The target was the antibiotic biosynthesis monooxygenase from Streptomyces.

Target sequence: MRHTSPWSGTASPVASSPRDSRYSKGARVSEGFGLVVRFSLRDQEAAKAFDALCAVTLEGIKGAEPGTLTYMVHVPEGEPLQRVFYELYADRQAFAAHEAQPHTRHFLAQREQYLAGVEVTFLDAITGKRAERTGSVD

Starting minibinder sequence: NEEMEEELELYEKVLESMEEDYMEYLETEKKEFLEELEENGEDSEEGIEEVEEFFKEKLEEFLNYLANMLERLIEKLEREEEEEEQ

A model of the two together, with the target as the first chain:
């Protein structure tokens, strides 16, 4: 499906059924659903273009995704052609909502031209501390 | 400066790509909607015009959204340049 139009329903709900209700009934407290993504960029020109793509996509995330709790793009020290994303969503539904966004679908379609590789690790958050920001009234 | 101008050009290319993709999406959706309208016998001149206006408004909304993104990206670049001058 990664070769379909970014605006088609390629991000169909892959969760054809929720997890079995008997497993969710235990009221297990979740601190969120996360992932770490490592991108390898082909060369420095590709990395610059990829960073611009990420910056534009991030503006869309900021504007439309209240369920995206953290979205950070990193350059590992000493590895200028690598990018490490840390993403945290309130739950799996928030992740699905993120994947359905126009800016996300566009990102997924456009990034292929810049990449030499992608590695994804999905994470269930157990515990943590996040900075609380006092900004404009939320 | 030259670095800021290069980065801005890269942002503009991304936004143009998003616009082109969204325009293609809307044209596809409009065509399918108009075909359904015709199949249901609802393709009066007024009915077609209403569909055309709906999709025109959707495009205009998206273009305004992209313009606001570009404005925020420009402001970010200007803040970064000011910080480097400090």

Every structure and binding outcome described here came from computation, and none was measured experimentally.

The first trial made the swap L15F in helix 1 of the starting binder, which served as the working design, and the variant came out behind in the prediction. Both side chains lay against target V56, but with phenylalanine the binder moved and its L73 lost touch with target A55. The larger ring may have fitted poorly beside V56, and leucine was retained.

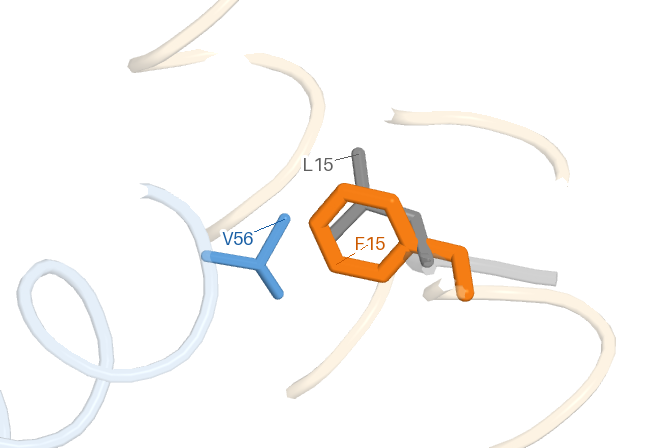
Close-up of L15F beside target V56, with the old side chain in gray, the new one in orange and target residues in blue. These views use one predicted model apiece and draw its polar contacts as dashes; the discussion ignores those that don't recur across predictions.

Trial 2 tested M69L in helix 2, which left predicted binding about the same. Methionine had reached target V56 and E59, whereas leucine met only E59. New contacts elsewhere, including a hydrogen bond from binder Y65 to target H103, may have offset the loss. The swap was not kept.

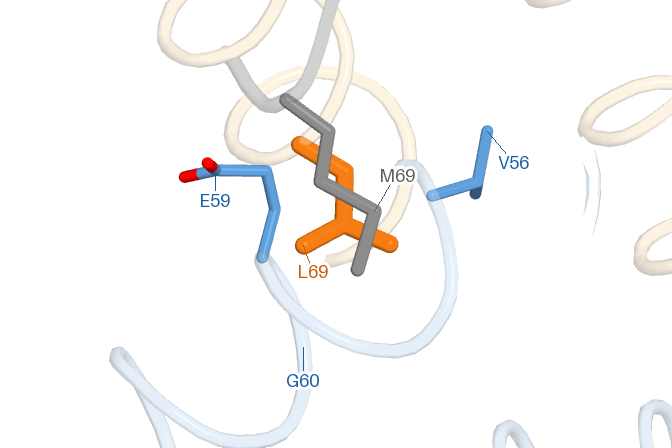
M69L, shown with target V56, E59 and G60.

Trial 3 paired L10W with Y11A in helix 1, giving a variant that was far less likely to bind, by the model. Tryptophan kept the leucine's contacts with target K48 and A52 and added A49. Tyrosine had covered target A52, A55 and V56, but alanine only grazed V56. Uncovering this nonpolar patch was a plausible cause, although the swaps were not tested separately. Both were dropped.

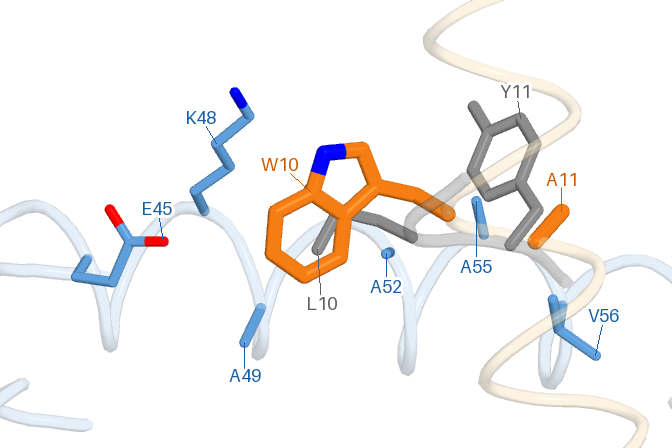
L10W and Y11A, shown with target E45, K48, A49, A52, A55 and V56.

In trial 4, Y22R in helix 1 and R72M in helix 2 together came out level with the working design in the prediction. Position 22 lost its contact with target W7, and position 72 traded a salt bridge to target E59 for simple packing against that residue. Neither original interaction appeared essential, and neither swap was adopted.

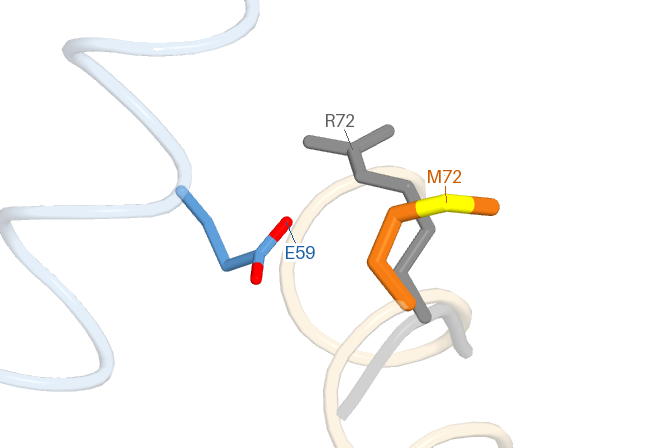
R72M, shown with target E59.

Trial 5 introduced V14T in helix 1, and the result was expected to be a weaker binder. Valine had nestled among target A52, L53 and V56. Threonine kept L53 and V56 but lost A52 as the binder repositioned. Because the two side chains are similar in size, the likely cost was placing a hydroxyl group in nonpolar surroundings. Valine stayed.

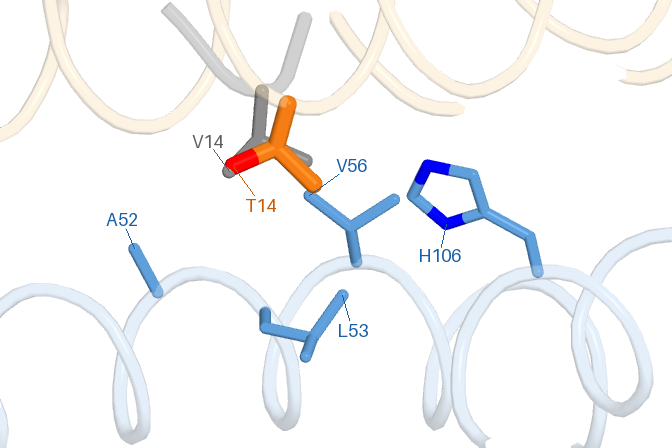
V14T, shown with target A52, L53, V56 and H106.

Trial 6 combined Y11W and M18E, both in helix 1, and fell far behind in the prediction. Y11 had covered target A52, A55 and V56, while M18 had rested against target H103 and H106 and hydrogen-bonded to H106 through its backbone. The variant could not be placed reliably, so its contacts were unknown. A bulkier ring, a charge against the histidines or both could have been responsible, and the pair was rejected.

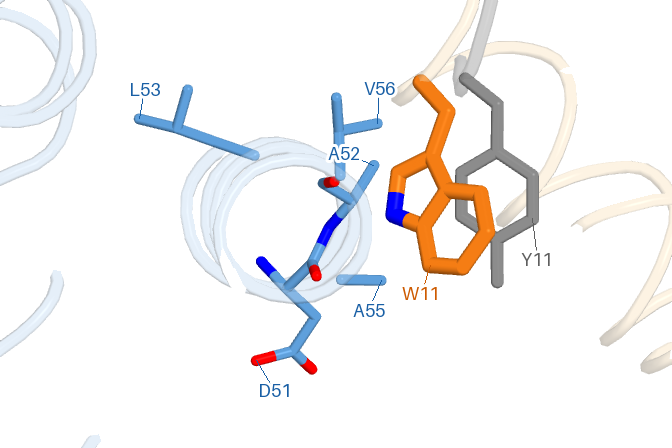
Y11W, with the variant laid onto the earlier design's pose, shown with target D51, A52, L53, A55 and V56.

With V14A in helix 1 and L73V in helix 2, the binder of trial 7 was expected to be much weaker. V14 had contacted target A52, L53 and V56, and L73 had contacted target A55, V56 and E59. No dependable binding arrangement emerged for the variant. Shortening both side chains probably removed too much packing around V56, though the share of each was unresolved. Neither swap was kept.

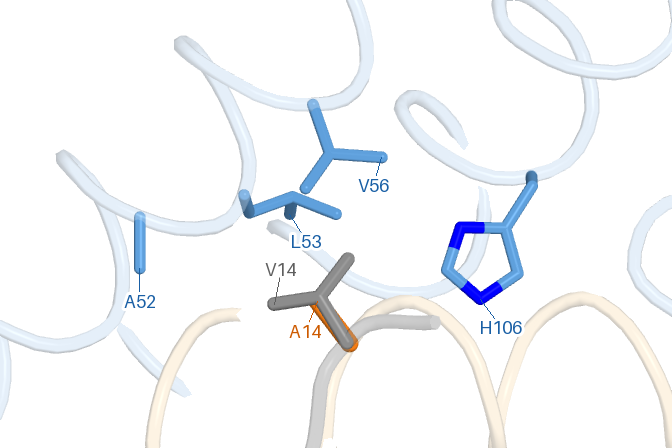
V14A, shown with target A52, L53, V56 and H106.

Trial 8 made the single swap R72G, with no appreciable change in predicted binding. Glycine gave up the salt bridge and hardly reached target E59, while binder F62 and Y65 picked up target P102 and H103, respectively. As in trial 4, the charge pair seemed dispensable, perhaps because water competes for such interactions. The working design kept its arginine.

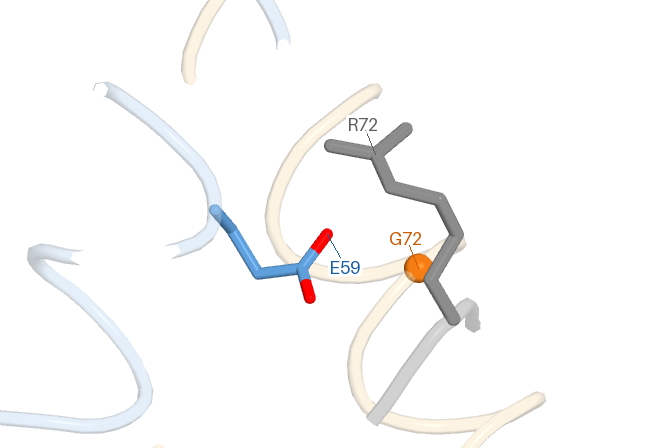
R72G, shown with target E59.

In trial 9, V14S made the design far less likely to bind, by the model. Serine formed a hydrogen bond to target H106 but gave up the valine's packing against target A52, L53 and V56. Binder S17 and M18 also lost their hydrogen bonds to H106. Read alongside V14T, this suggested that polarity was costly here and that smaller size added to the cost. The swap was discarded.

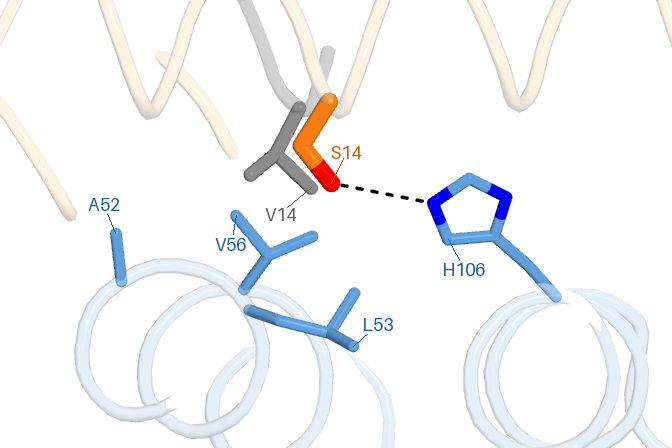
V14S, shown with target A52, L53, V56 and H106.

Trial 10 joined Y22D with M69V and finished roughly even with the working design in the prediction. Aspartate still touched target W7, as tyrosine had, and valine kept target E59 while losing V56. Both positions again appeared tolerant of change, but neither swap was carried forward.

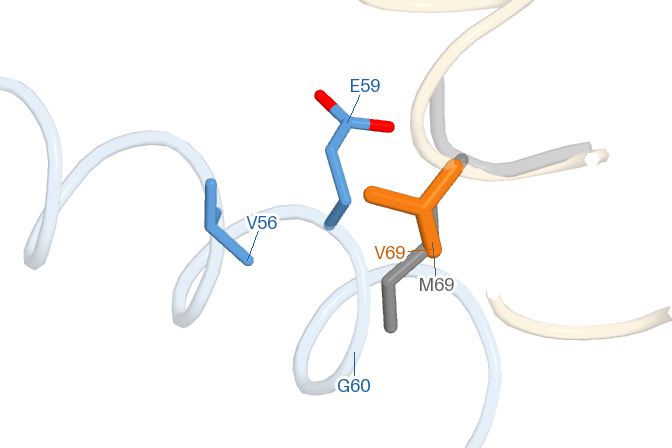
M69V, shown with target V56, E59 and G60.

The swap in trial 11 was S17T in helix 1, and the variant was about as likely to bind, by the model. The serine's hydrogen bond to target H106 gave way to packing against target H106 and Q110, and binder Y11 lost contact with target V56. The gains and losses may have cancelled, and serine remained.

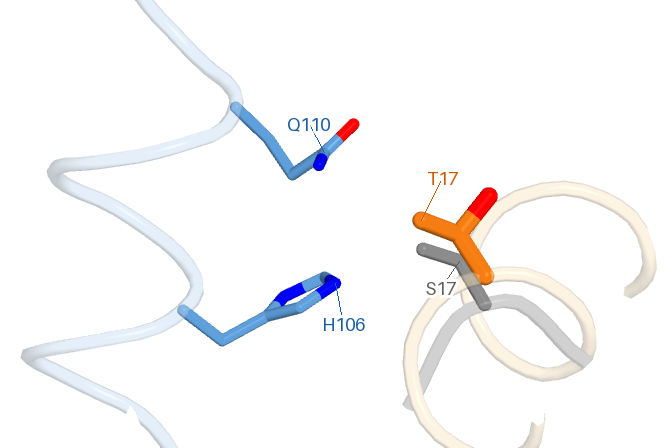
S17T, shown with target H106 and Q110.

Trial 12 tested D21G in helix 1 with L73I in helix 2, and the pair came out behind in the prediction. Aspartate had touched target W7 and made a backbone hydrogen bond with it, whereas glycine had no consistent partner. Isoleucine kept target E59 but lost the leucine's contacts with A55 and V56, and the binder settled differently. Either loss could have mattered, as could glycine's tendency to loosen a helix. Both swaps were dropped.

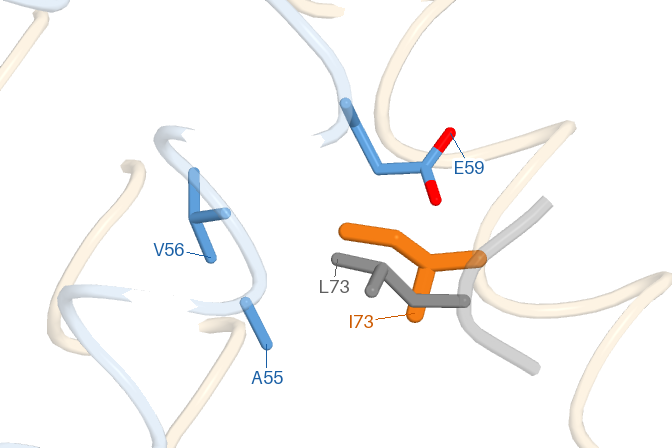
L73I, shown with target A55, V56 and E59.

Trial 13 made two swaps in helix 1, D21M and Y25K, and the variant was expected to be a stronger binder. Both original residues had contacted target W7. After the binder shifted, methionine lay across target R105, H106 and A109, while lysine only brushed R105. Binder Y22 moved from target W7 to P102, which binder F62 also reached. A long, uncharged side chain at position 21 plausibly suited this helical surface, but the swaps were not separated. Both entered the working design.

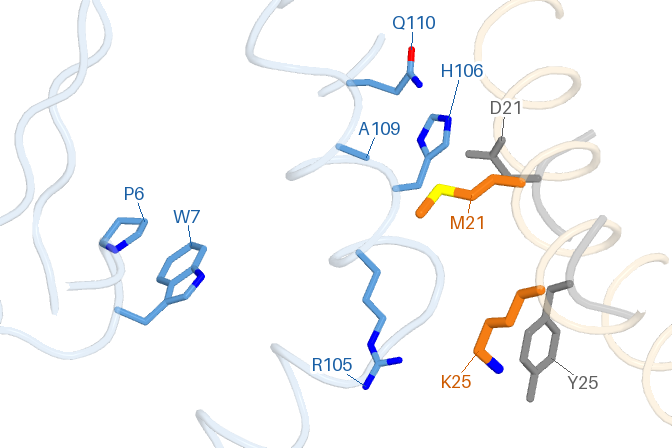
D21M and Y25K, shown with target P6, W7, R105, H106, A109 and Q110.

In trial 14, L10M and K25R left the prediction essentially unchanged relative to the new working design. Leucine now touched only target A52, and methionine added K48 and A49. Arginine made fuller contact with target R105 than lysine had, but brought two positive charges together. Repulsion may have offset the added packing, and the pair was not adopted.

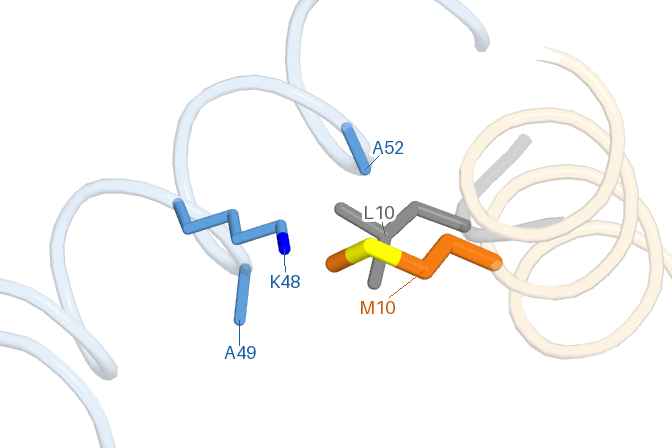
L10M, shown with target K48, A49 and A52.

Trial 15 combined V14W with Y22F and was expected to yield a far weaker binder. Tryptophan kept the valine's contacts with target A52, L53 and V56, extended to H106, Q110 and Y114, and hydrogen-bonded to the backbone of target A49. Phenylalanine touched target P102, as tyrosine had. However, the binder was displaced and its M21 lost target A109. The large ring may have wedged the partners apart despite its extra contacts, although Y22F could not be excluded as a cause. Neither swap was retained.

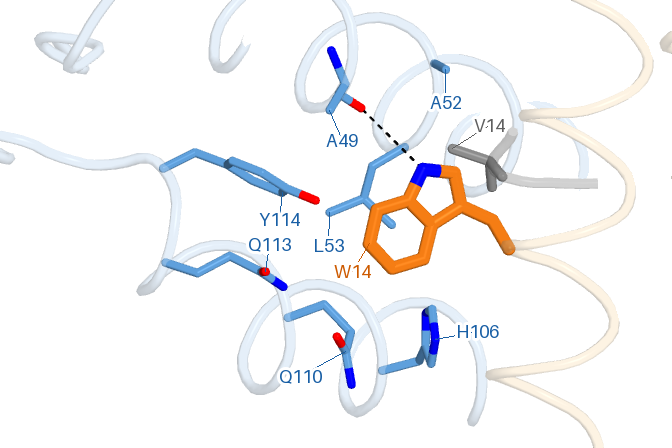
V14W, shown with target A49, A52, L53, H106, Q110, Q113 and Y114.

Trial 16 introduced Y65R in helix 2, which came out ahead in the prediction. Tyrosine had rested on target G60 and hydrogen-bonded to target H103. Arginine made only glancing contact with target Q101, and binder V14 lost target A52, so the contacts did not explain the gain. The swap joined the working design.

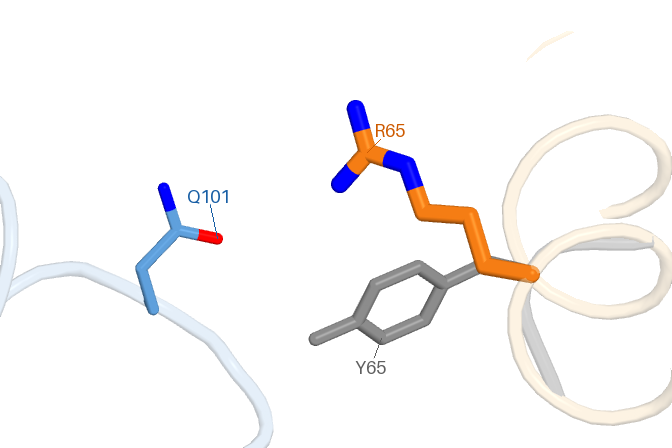
Y65R, with the old binder laid onto the new pose, shown with target Q101.

Trial 17 paired Y11E in helix 1 with F55E in helix 2, and the variant was much less likely to bind, by the model. Y11 had covered target A52, A55 and V56, whereas F55 had made no lasting target contact. The variant had no reliable placement on the target. Glutamate was probably ill suited to the nonpolar patch, and replacing F55 may also have disturbed the binder's own fold. Both swaps were rejected.

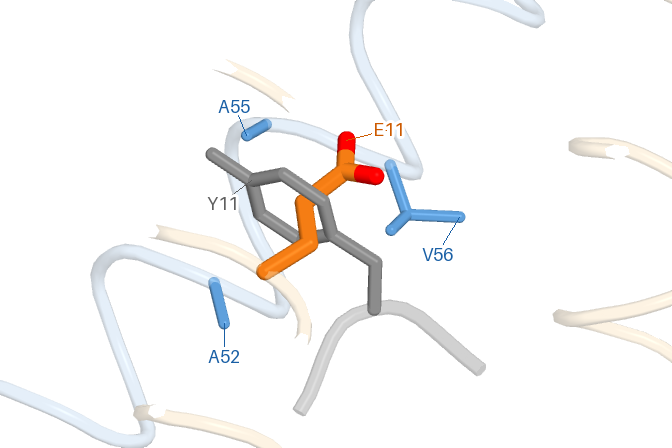
Y11E, shown with target A52, A55 and V56.

In trial 18, R65L and R72G together fell behind in the prediction. Leucine lay against target P102, where arginine had only skimmed Q101. Glycine gave up both a salt bridge to target E59 and a hydrogen bond to its backbone, and binder M69 lost target V56. R72G alone had been neutral in trial 8, which pointed toward R65L, but that earlier design lacked the backbone hydrogen bond, so the cause remained uncertain. Neither swap was kept.

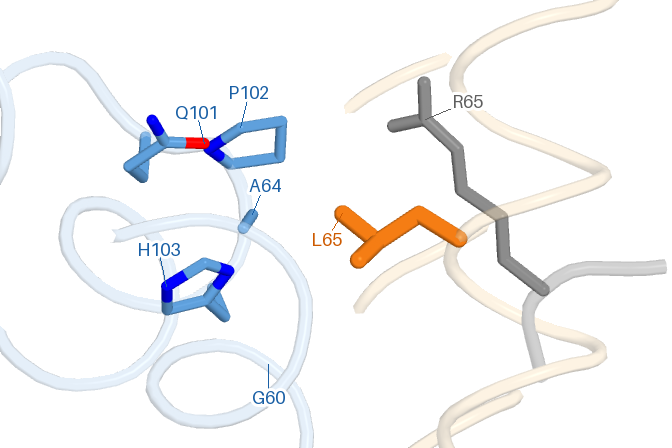
R65L, shown with target G60, A64, Q101, P102 and H103.

The best design overall was that of trial 16, carrying D21M, Y25K and Y65R. It was expected to be a much stronger binder than the starting design, and its interface was modelled with confidence.

Final sequence: NEEMEEELELYEKVLESMEEMYMEKLETEKKEFLEELEENGEDSEEGIEEVEEFFKEKLEEFLNRLANMLERLIEKLEREEEEEEQ

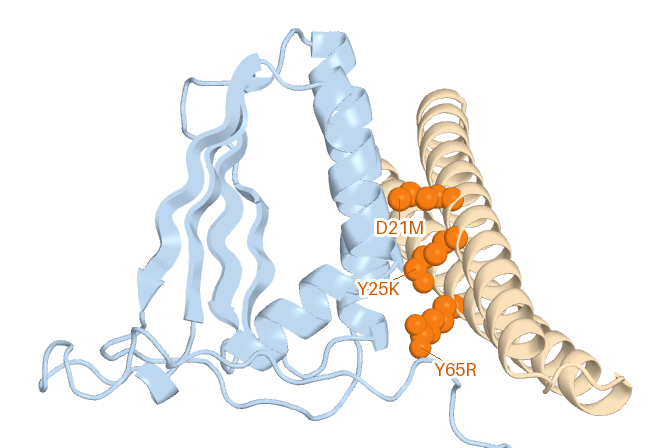
The whole final complex, with the target in pale blue, the binder in pale orange and side chains that differ from the start as orange spheres.

Overall, the predictions favored close nonpolar packing on the target helix bearing A52, L53, A55 and V56. Binder position 14 did best with the compact, nonpolar valine, and position 15 preferred leucine to phenylalanine. Y11 and L73 covered the same patch, and every variant that altered either fell behind, though always alongside another swap. On the target helix spanning P102 to A109, the favored design used methionines at binder positions 18 and 21, with a small residue at 17 beside target H106. It also carried lysine at 25, whose contribution was not isolated, and arginine at 65, which outperformed tyrosine for unclear reasons.

Binder positions 22 and 69 tolerated varied side chains, and the salt bridge from R72 was dispensable at least in the starting design. The predictions argued against polar groups at position 14 and, less directly, against charge at 11 or 18, much greater bulk at 11 or 14, and trimming the side chains at 11, 14 or 73. Extra contacts or hydrogen bonds were not enough when the fit around target V56 was disturbed.